The starting design is a nanobody (VHH) modelled against the bacterial small ribosomal subunit protein bS6. All structures and binding effects described here are computed predictions, and none has been measured.

Target sequence: MNYYENLLVLDSSLDEKALNDAVDRVKNVILKKGGEILKAENWGLNKLAYVLKKHKKGVYMLLVFKAPPATIADLEKFFKVLDPLIKFLIIKLTRKQIEAVENSIVEAENKKVEAEAESNKTETAPAVEEG

Starting binder sequence: DVQLQESGGGSVQAGGSLTLSCTASGLVFAAHTMGWYRQAPGKERELIATIRPIIYPDYKDSVQGRFIITRDNTGDNTKSTVTLQMNRLKPEDTAVYYCNTEDAFSKEQTWGQGTRVTVSS

Structure prediction before any mutation:
């Protein structure tokens, strides 16, 4: 299993449903190979550094995932037929970058645990503390 | 053309803090990595911190935990500002600090003019 960052630049004329459908199709290629999506972030509409296929803007979508290396060939094949895709970049993460991603996931999980614990203290804990 | 304007350098006592700022204009891109390099007298220029457009700061081990790089793109993405907060400064941090951008697709780099940081013991 390797960790990858996949930056997608998508046609800015797509509506939200079409964007989500395109991203979901990309995710499914990864999931079908036994991969796992770690982050999916919409970076929004951004001006391109240069005009790409008559486009001056695109919607930037970031995926961070882990998957078997063979998944990359499947993704590249799929990207050739993904019509709204203007450009893509796939980067294998270094060990330091993997640690940063894992730390960000741990931080997000800690926030969930903290929120759940606060909720549990008031709603679900008929324990000695409340009782 | 990309233009970089650095500021925030100066002199400080060991243990002190400084904030460097770099504004990139003429580029508007989530696809640019920005970073800071430094060059001490008689040394090669070294990469100390990078930040992708929105996420994933990466640091050289010697500054990890002391330096914090952040990035703010202005509302229409025509400018990008990167800040380097330097804490617990040491005399070995004395150097000229350079802002840098690198396009993720073309790998073209742009450099600032540099801003001097002096840390007195």
């Amino acid at each position: 299993m390797n960790y990858y960052e996949n930056l997608l630049v998508l046609d800015s004329s797509l509506d939200e449903k079409a964007l989500n459908d395109a991203v979901d199709r990309v995710k499914n290629v990864i999931l079908k190979k036994g991969g796992e999506i770690l982050k999916a972030e919409n970076w929004g509409l951004n001006k391109l550094a240069y005009v790409l296929k008559k486009h001056k803007k695109g919607v930037y979508m970031l995926l961070v995932f882990k998957a078997p290396p063979a998944t990359i060939a499947d993704l590249e094949k799929f990207f050739k037929v993904l019509d709204p895709l203007i450009k893509f970049l796939i980067i294998k993460l270094t060990r330091k970058q993997i640690e940063a991603v894992e730390n960000s996931i741990v931080e997000a999980e800690n926030k969930k645990v903290e929120a759940e614990a606060e909720s549990n203290k008031t709603e679900t804990a008929p324990a000695v503390e409340e009782g | 053309d990309v233009q970089l304007q650095e500021s925030g350098g100066g002199s400080v006592q060991a243990g002190g803090s400084l904030t460097l700022s770099c504004t990139a204009s003429g580029l508007v891109f989530a696809a640019h990595t920005m970073g800071w390099y430094r060059q001490a007298p008689g040394k090669e220029r070294e990469l100390i911190a990078t930040i992708r457009p929105i996420i994933y700061p990466d640091y050289k081990d010697s500054v990890q935990g002391r330096f914090i790089i952040t990035r703010d793109n202005t509302g229409d993405n025509t400018k990008s500002t990167v800040t380097l907060q330097m804490n617990r400064l040491k005399p070995e941090d004395t150097a000229v600090y350079y802002c840098n951008t690198e396009d993720a697709f073309s790998k073209e780099q742009t450099w600032g003019q540099g801003t001097r940081v002096t840390v007195s013991s």

Numbering runs sequentially along each chain, without an antibody scheme. The binder lies across the target's strands, with CDR1 against target W43, K47 and Y60. In CDR2, R52 forms a salt bridge with target E5, P53 and I54 lean on target W43, and Y56 reaches target V101 in a helix. F105 in CDR3 rests against target K87 and L89.

Does the I54->V + I55->V variant weaken or strengthen the binder's association with the target?

It is predicted to do neither, so the starting design remains the current lead. Each substitution trims one carbon from a CDR2 side chain. V54 still meets target W43 and adds target L62, while V55 reaches target E5. Y56 trades target E5 for target A100, but these rearrangements bring no evident benefit.

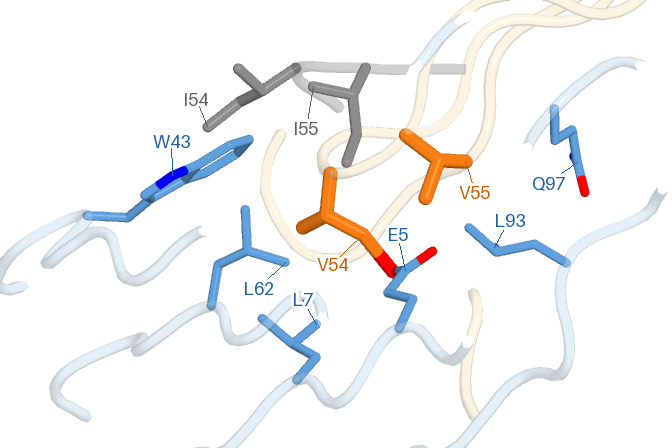
I54->V + I55->V near target E5, W43 and L62, with the old binder laid onto the new pose, old side chains in gray, new ones in orange and target residues in blue. Here and below, any dashes link polar atoms that lie close in one sampled model; a bond that most other predictions lack is treated as absent in the text.

Gain, loss or no change from A30->V + A104->L?

A predicted gain, and this becomes the current lead. V30 keeps alanine's contacts with target W43 and Y60 and adds target N46. Where A104 only grazes target L89, L104 also brushes target E5 and I91. Larger nonpolar groups may fill the interface better, though the step cannot separate their contributions.

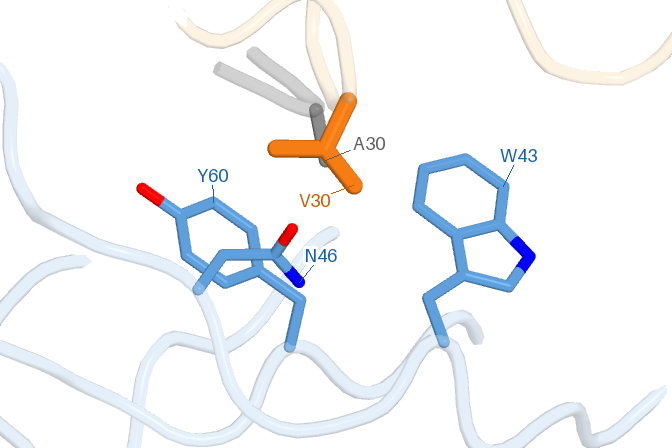
A30->V beside target W43, N46 and Y60.

Does S106->T strengthen how the binder holds onto the target?

No, predicted binding stays roughly where it was, and serine stays. S106 in CDR3 has no lasting contact, and threonine only skims target Y50, apparently too lightly to matter.

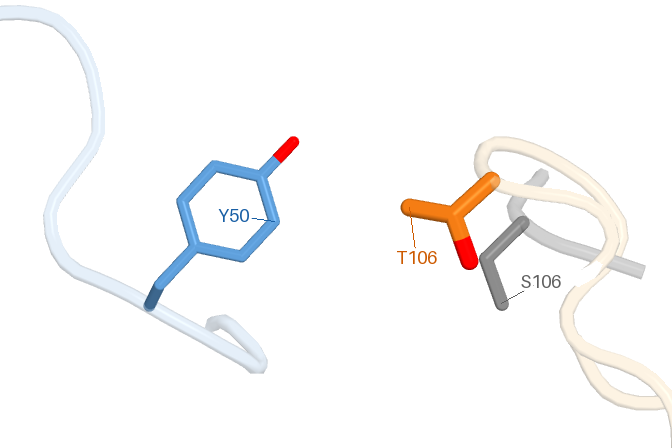
S106->T beside target Y50.

What does Y59->F + F105->L do to the binder's affinity for the target?

It lowers predicted affinity sharply, and the pair is dropped. The variant cannot be placed reliably on the target. In the current lead, F105 nestles among target L7, V9, K87, F88 and L89, a largely nonpolar patch that leucine may fill less well. Y59 has a backbone hydrogen bond with target K96, which does not show why losing its hydroxyl would matter.

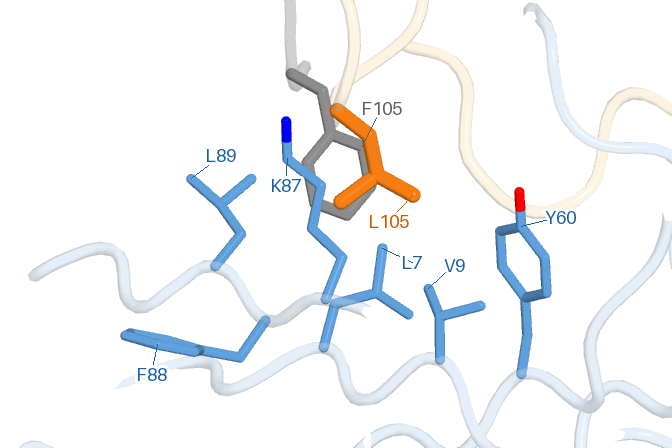
F105->L among target L7, V9, K87, F88 and L89.

Is R52->K + L104->R something I'd regret ordering, binding-wise?

Probably, as predicted binding gets much worse, and neither substitution is kept. No convincing bound arrangement emerges. Lysine preserves the charge of R52 but is shorter and may pair less well with target E5. Meanwhile, R104 puts a charge where leucine lies near the nonpolar target L89 and I91.

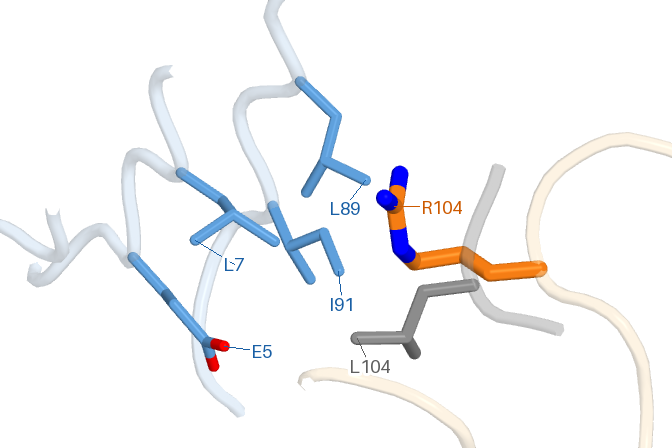
L104->R near target E5, L89 and I91, with the variant laid onto the earlier design's pose.

How would D58->Y + L104->T change the interaction with the target?

It would be expected to weaken it greatly, so the current lead stands. The variant's position on the target is uncertain. In the lead, D58 forms a salt bridge with target K96, which neutral tyrosine cannot reproduce. T104 also offers less nonpolar surface toward target L89, and either change could contribute.

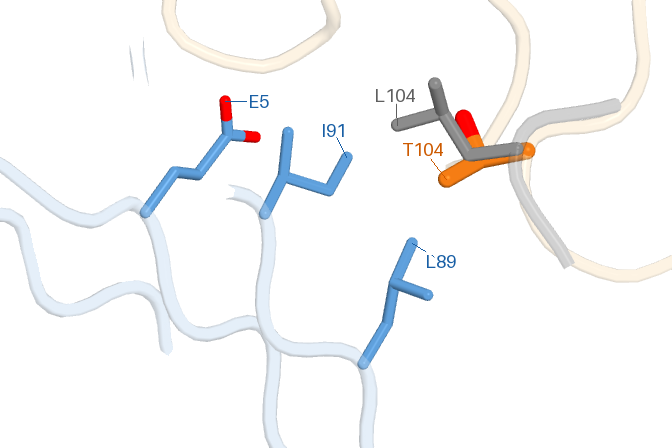
L104->T near target E5, L89 and I91.

Does the I54->T + F105->V variant weaken or strengthen the association?

It weakens the modelled association severely and is set aside. With no dependable structure, the clues are the old contacts. I54 lies against target E5, W43 and L62, and threonine is smaller and more polar. Valine is probably too short to span the patch that F105 covers.

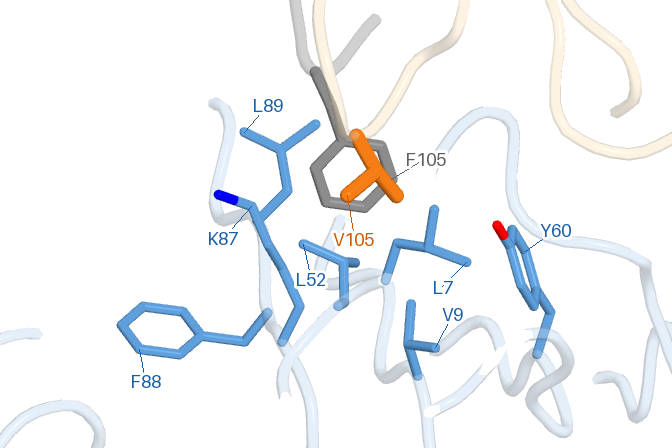
F105->V among target L7, V9, K87, F88 and L89.

Gain, loss or no change from V30->A + P53->G?

A computed gain, and both substitutions join L104 in the current lead. Locally, contact shrinks: A30 retains only target W43, and G53 loses proline's contact with that ring. The binder also shifts, bringing V28 onto target Y60, F29 onto target W43 and I55 onto target A100, while giving up hydrogen bonds to target K96 and N46. Flexible glycine may let CDR2 settle differently, but its effect is not isolated.

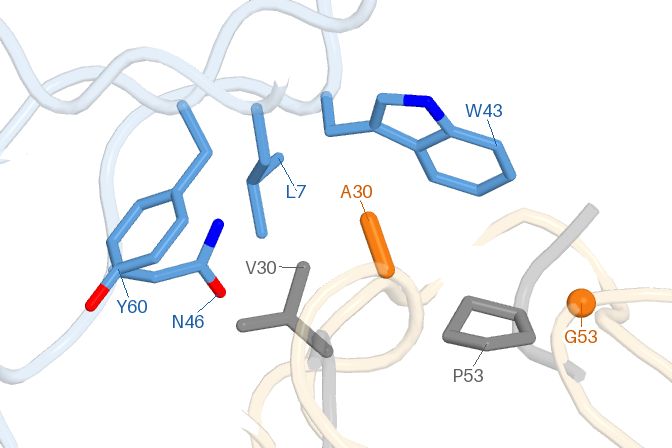
V30->A + P53->G near target W43, N46 and Y60.

Does A30->Y + R52->D strengthen the binder's hold?

No, predicted binding gets far weaker, and the pair is discarded. The model finds no trustworthy placement. R52 pairs with target E5 and touches target I91, whereas aspartate would likely repel that glutamate. Tyrosine may also crowd the space that A30 occupies beside target W43.

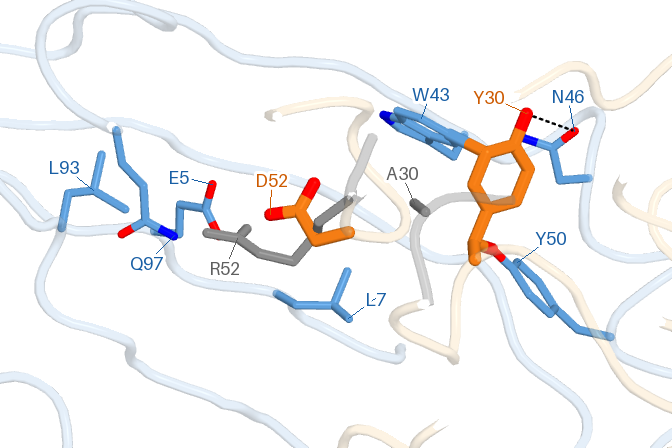
A30->Y + R52->D with target E5, L7 and W43.

What does A30->T + D103->H do to affinity?

It lowers computed affinity a great deal, leaving the current lead in place. T30 touches target W43 as alanine does, H103 loses aspartate's faint contact with target A49, and Y56 loses a hydrogen bond to target E5. That bond may matter, but these modest changes do not fully explain the drop.

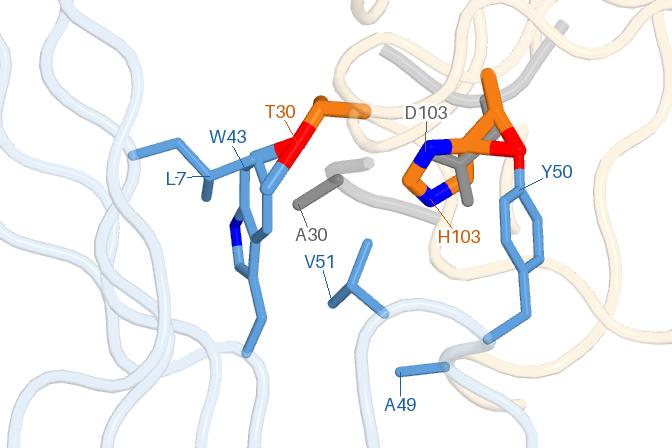
A30->T + D103->H with target W43, A49 and Y50.

Would I regret ordering I54->R?

No, it improves predicted binding and is carried forward. In the shifted arrangement, neither isoleucine nor arginine makes a persistent contact, so the contacts do not explain the gain. A charged side chain may simply suit a position now away from the target.

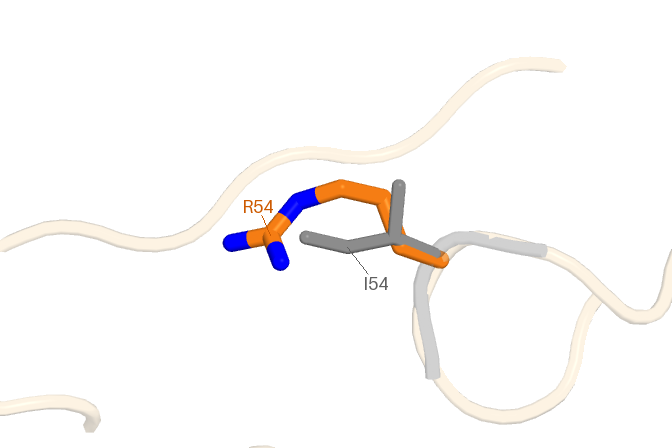
I54->R, with no target residue close enough to be drawn.

How would A30->V + S106->T change the interaction?

It is predicted to strengthen it, and both enter the current lead. V30 keeps target W43 and extends to the nonpolar target L7. T106 settles against target Y50, where serine has no stable contact. S106->T alone made little difference earlier, so the gain could come from valine, or from threonine fitting better since the binder shifted.

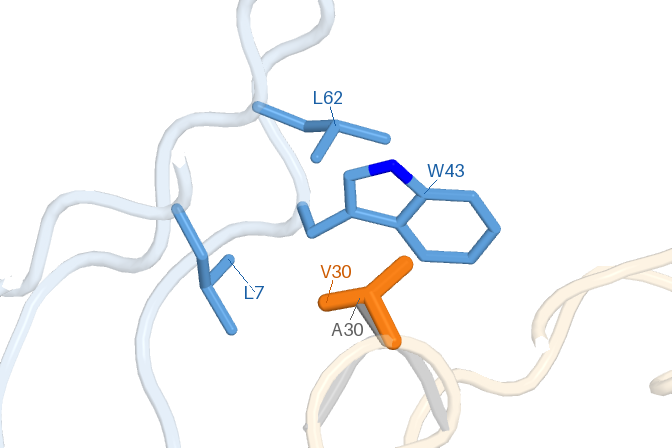
A30->V beside target L7, W43 and L62.

Does the Y56->R + F105->L variant weaken or strengthen the association?

It weakens the predicted association greatly and is not kept. Its binding mode is unresolved. Y56 hydrogen-bonds to target E5 and lies against target L93, Q97, A100 and V101, while F105 covers the patch around target L89. Replacing both rings probably removes much of the close fit.

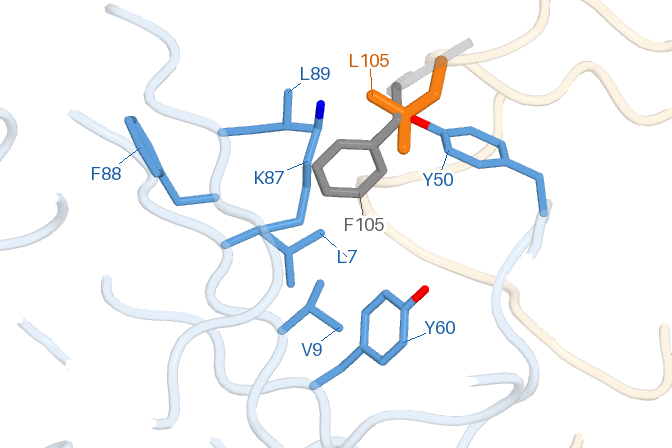
F105->L among target L7, V9, K87, F88 and L89.

Gain, loss or no change from F29->M + D58->R?

A large predicted loss, so the current lead is unchanged. M29 loses phenylalanine's contact with target W43, and V30 leaves target L7, although L27 gains target K47. R58 gives up the salt bridge to target K96 and carries the same charge as that lysine. Either substitution could be costly.

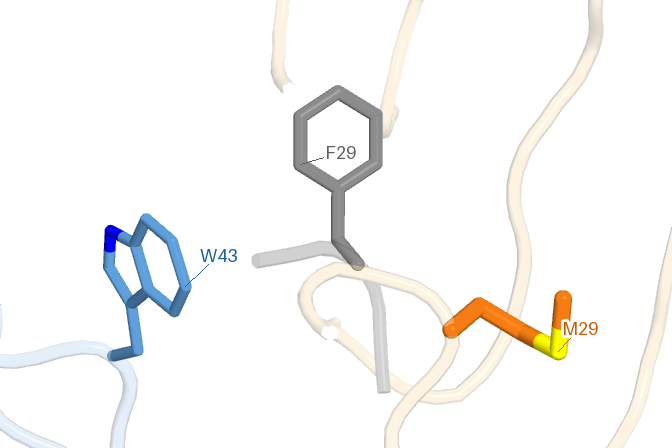
F29->M beside target W43.

Does R52->E + Y56->S strengthen how the binder holds on?

No, modelled binding gets much weaker, and both are rejected. No reliable complex is found. Both original residues engage target E5: glutamate would turn attraction into repulsion, and serine is probably too short to replace tyrosine's hydrogen bond or its contact with the helix.

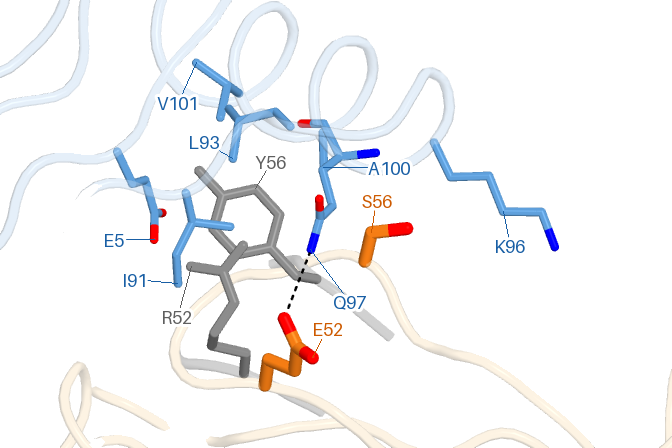
R52->E + Y56->S near target E5, I91, L93 and V101.

What does F29->M + L104->F do to affinity?

It lowers expected affinity steeply, and the current lead stays. F104 adds target L7 and W43 to leucine's contact with target L89. Yet M29 and N77 lose target W43, and V30 again leaves target L7. The recurring pattern casts suspicion on methionine, though the larger ring at 104 may also crowd its neighbours.

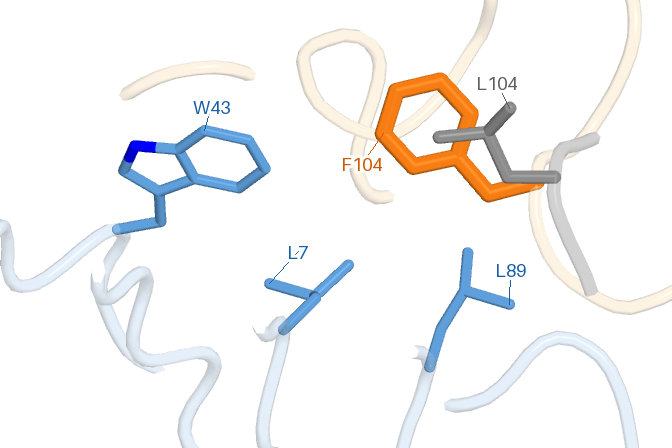
L104->F beside target L7, W43 and L89.

Is V30->I something I'd regret ordering?

Not really, since predicted binding is about the same, and valine is retained. I30 keeps target L7 and W43 and adds target Y60 and L62, while Y56 slips off target L93. Touching more residues need not mean a better fit overall.

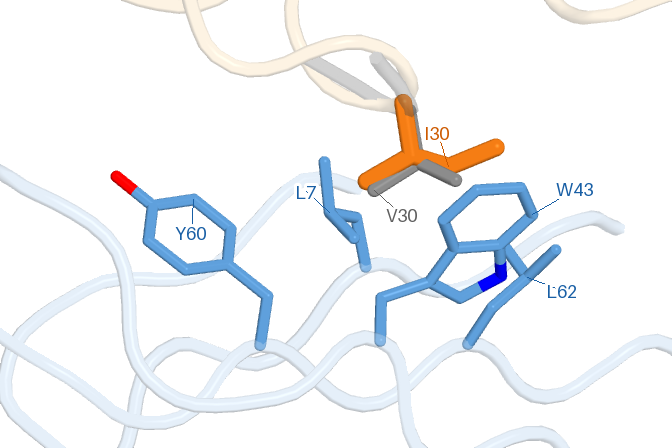
V30->I among target L7, W43, Y60 and L62.

The best design overall carries A30->V + P53->G + I54->R + A104->L + S106->T. It has a confidently modelled interface and is predicted to bind far better than the start.

Final binder sequence: DVQLQESGGGSVQAGGSLTLSCTASGLVFVAHTMGWYRQAPGKERELIATIRGRIYPDYKDSVQGRFIITRDNTGDNTKSTVTLQMNRLKPEDTAVYYCNTEDLFTKEQTWGQGTRVTVSS

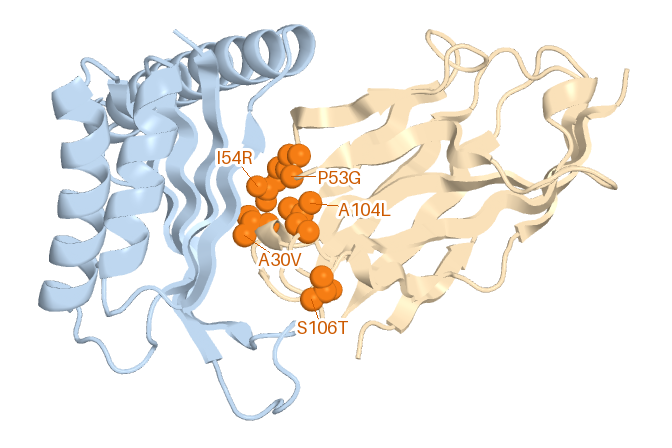
The final complex, with the target in pale blue, the binder in pale orange and side chains that differ from the start as orange spheres.

For this target, the predictions favor aromatic binder residues at three sites: F105 on the patch around target L7, V9 and L89, Y56 between target E5 and the helix, and F29 against target W43. They also favor complementary charges, with R52 facing target E5 and D58 facing target K96. Each of these was replaced only alongside another substitution, so their individual importance is inferred.

Around that core, the favored design has medium-sized nonpolar side chains at 30 and 104, threonine at 106 against target Y50, and glycine at 53 and arginine at 54 outside the direct contacts. The predictions argue against losing the three rings or disturbing either salt bridge and, less certainly, against polar or bulky aromatic side chains at binder positions 30 and 104.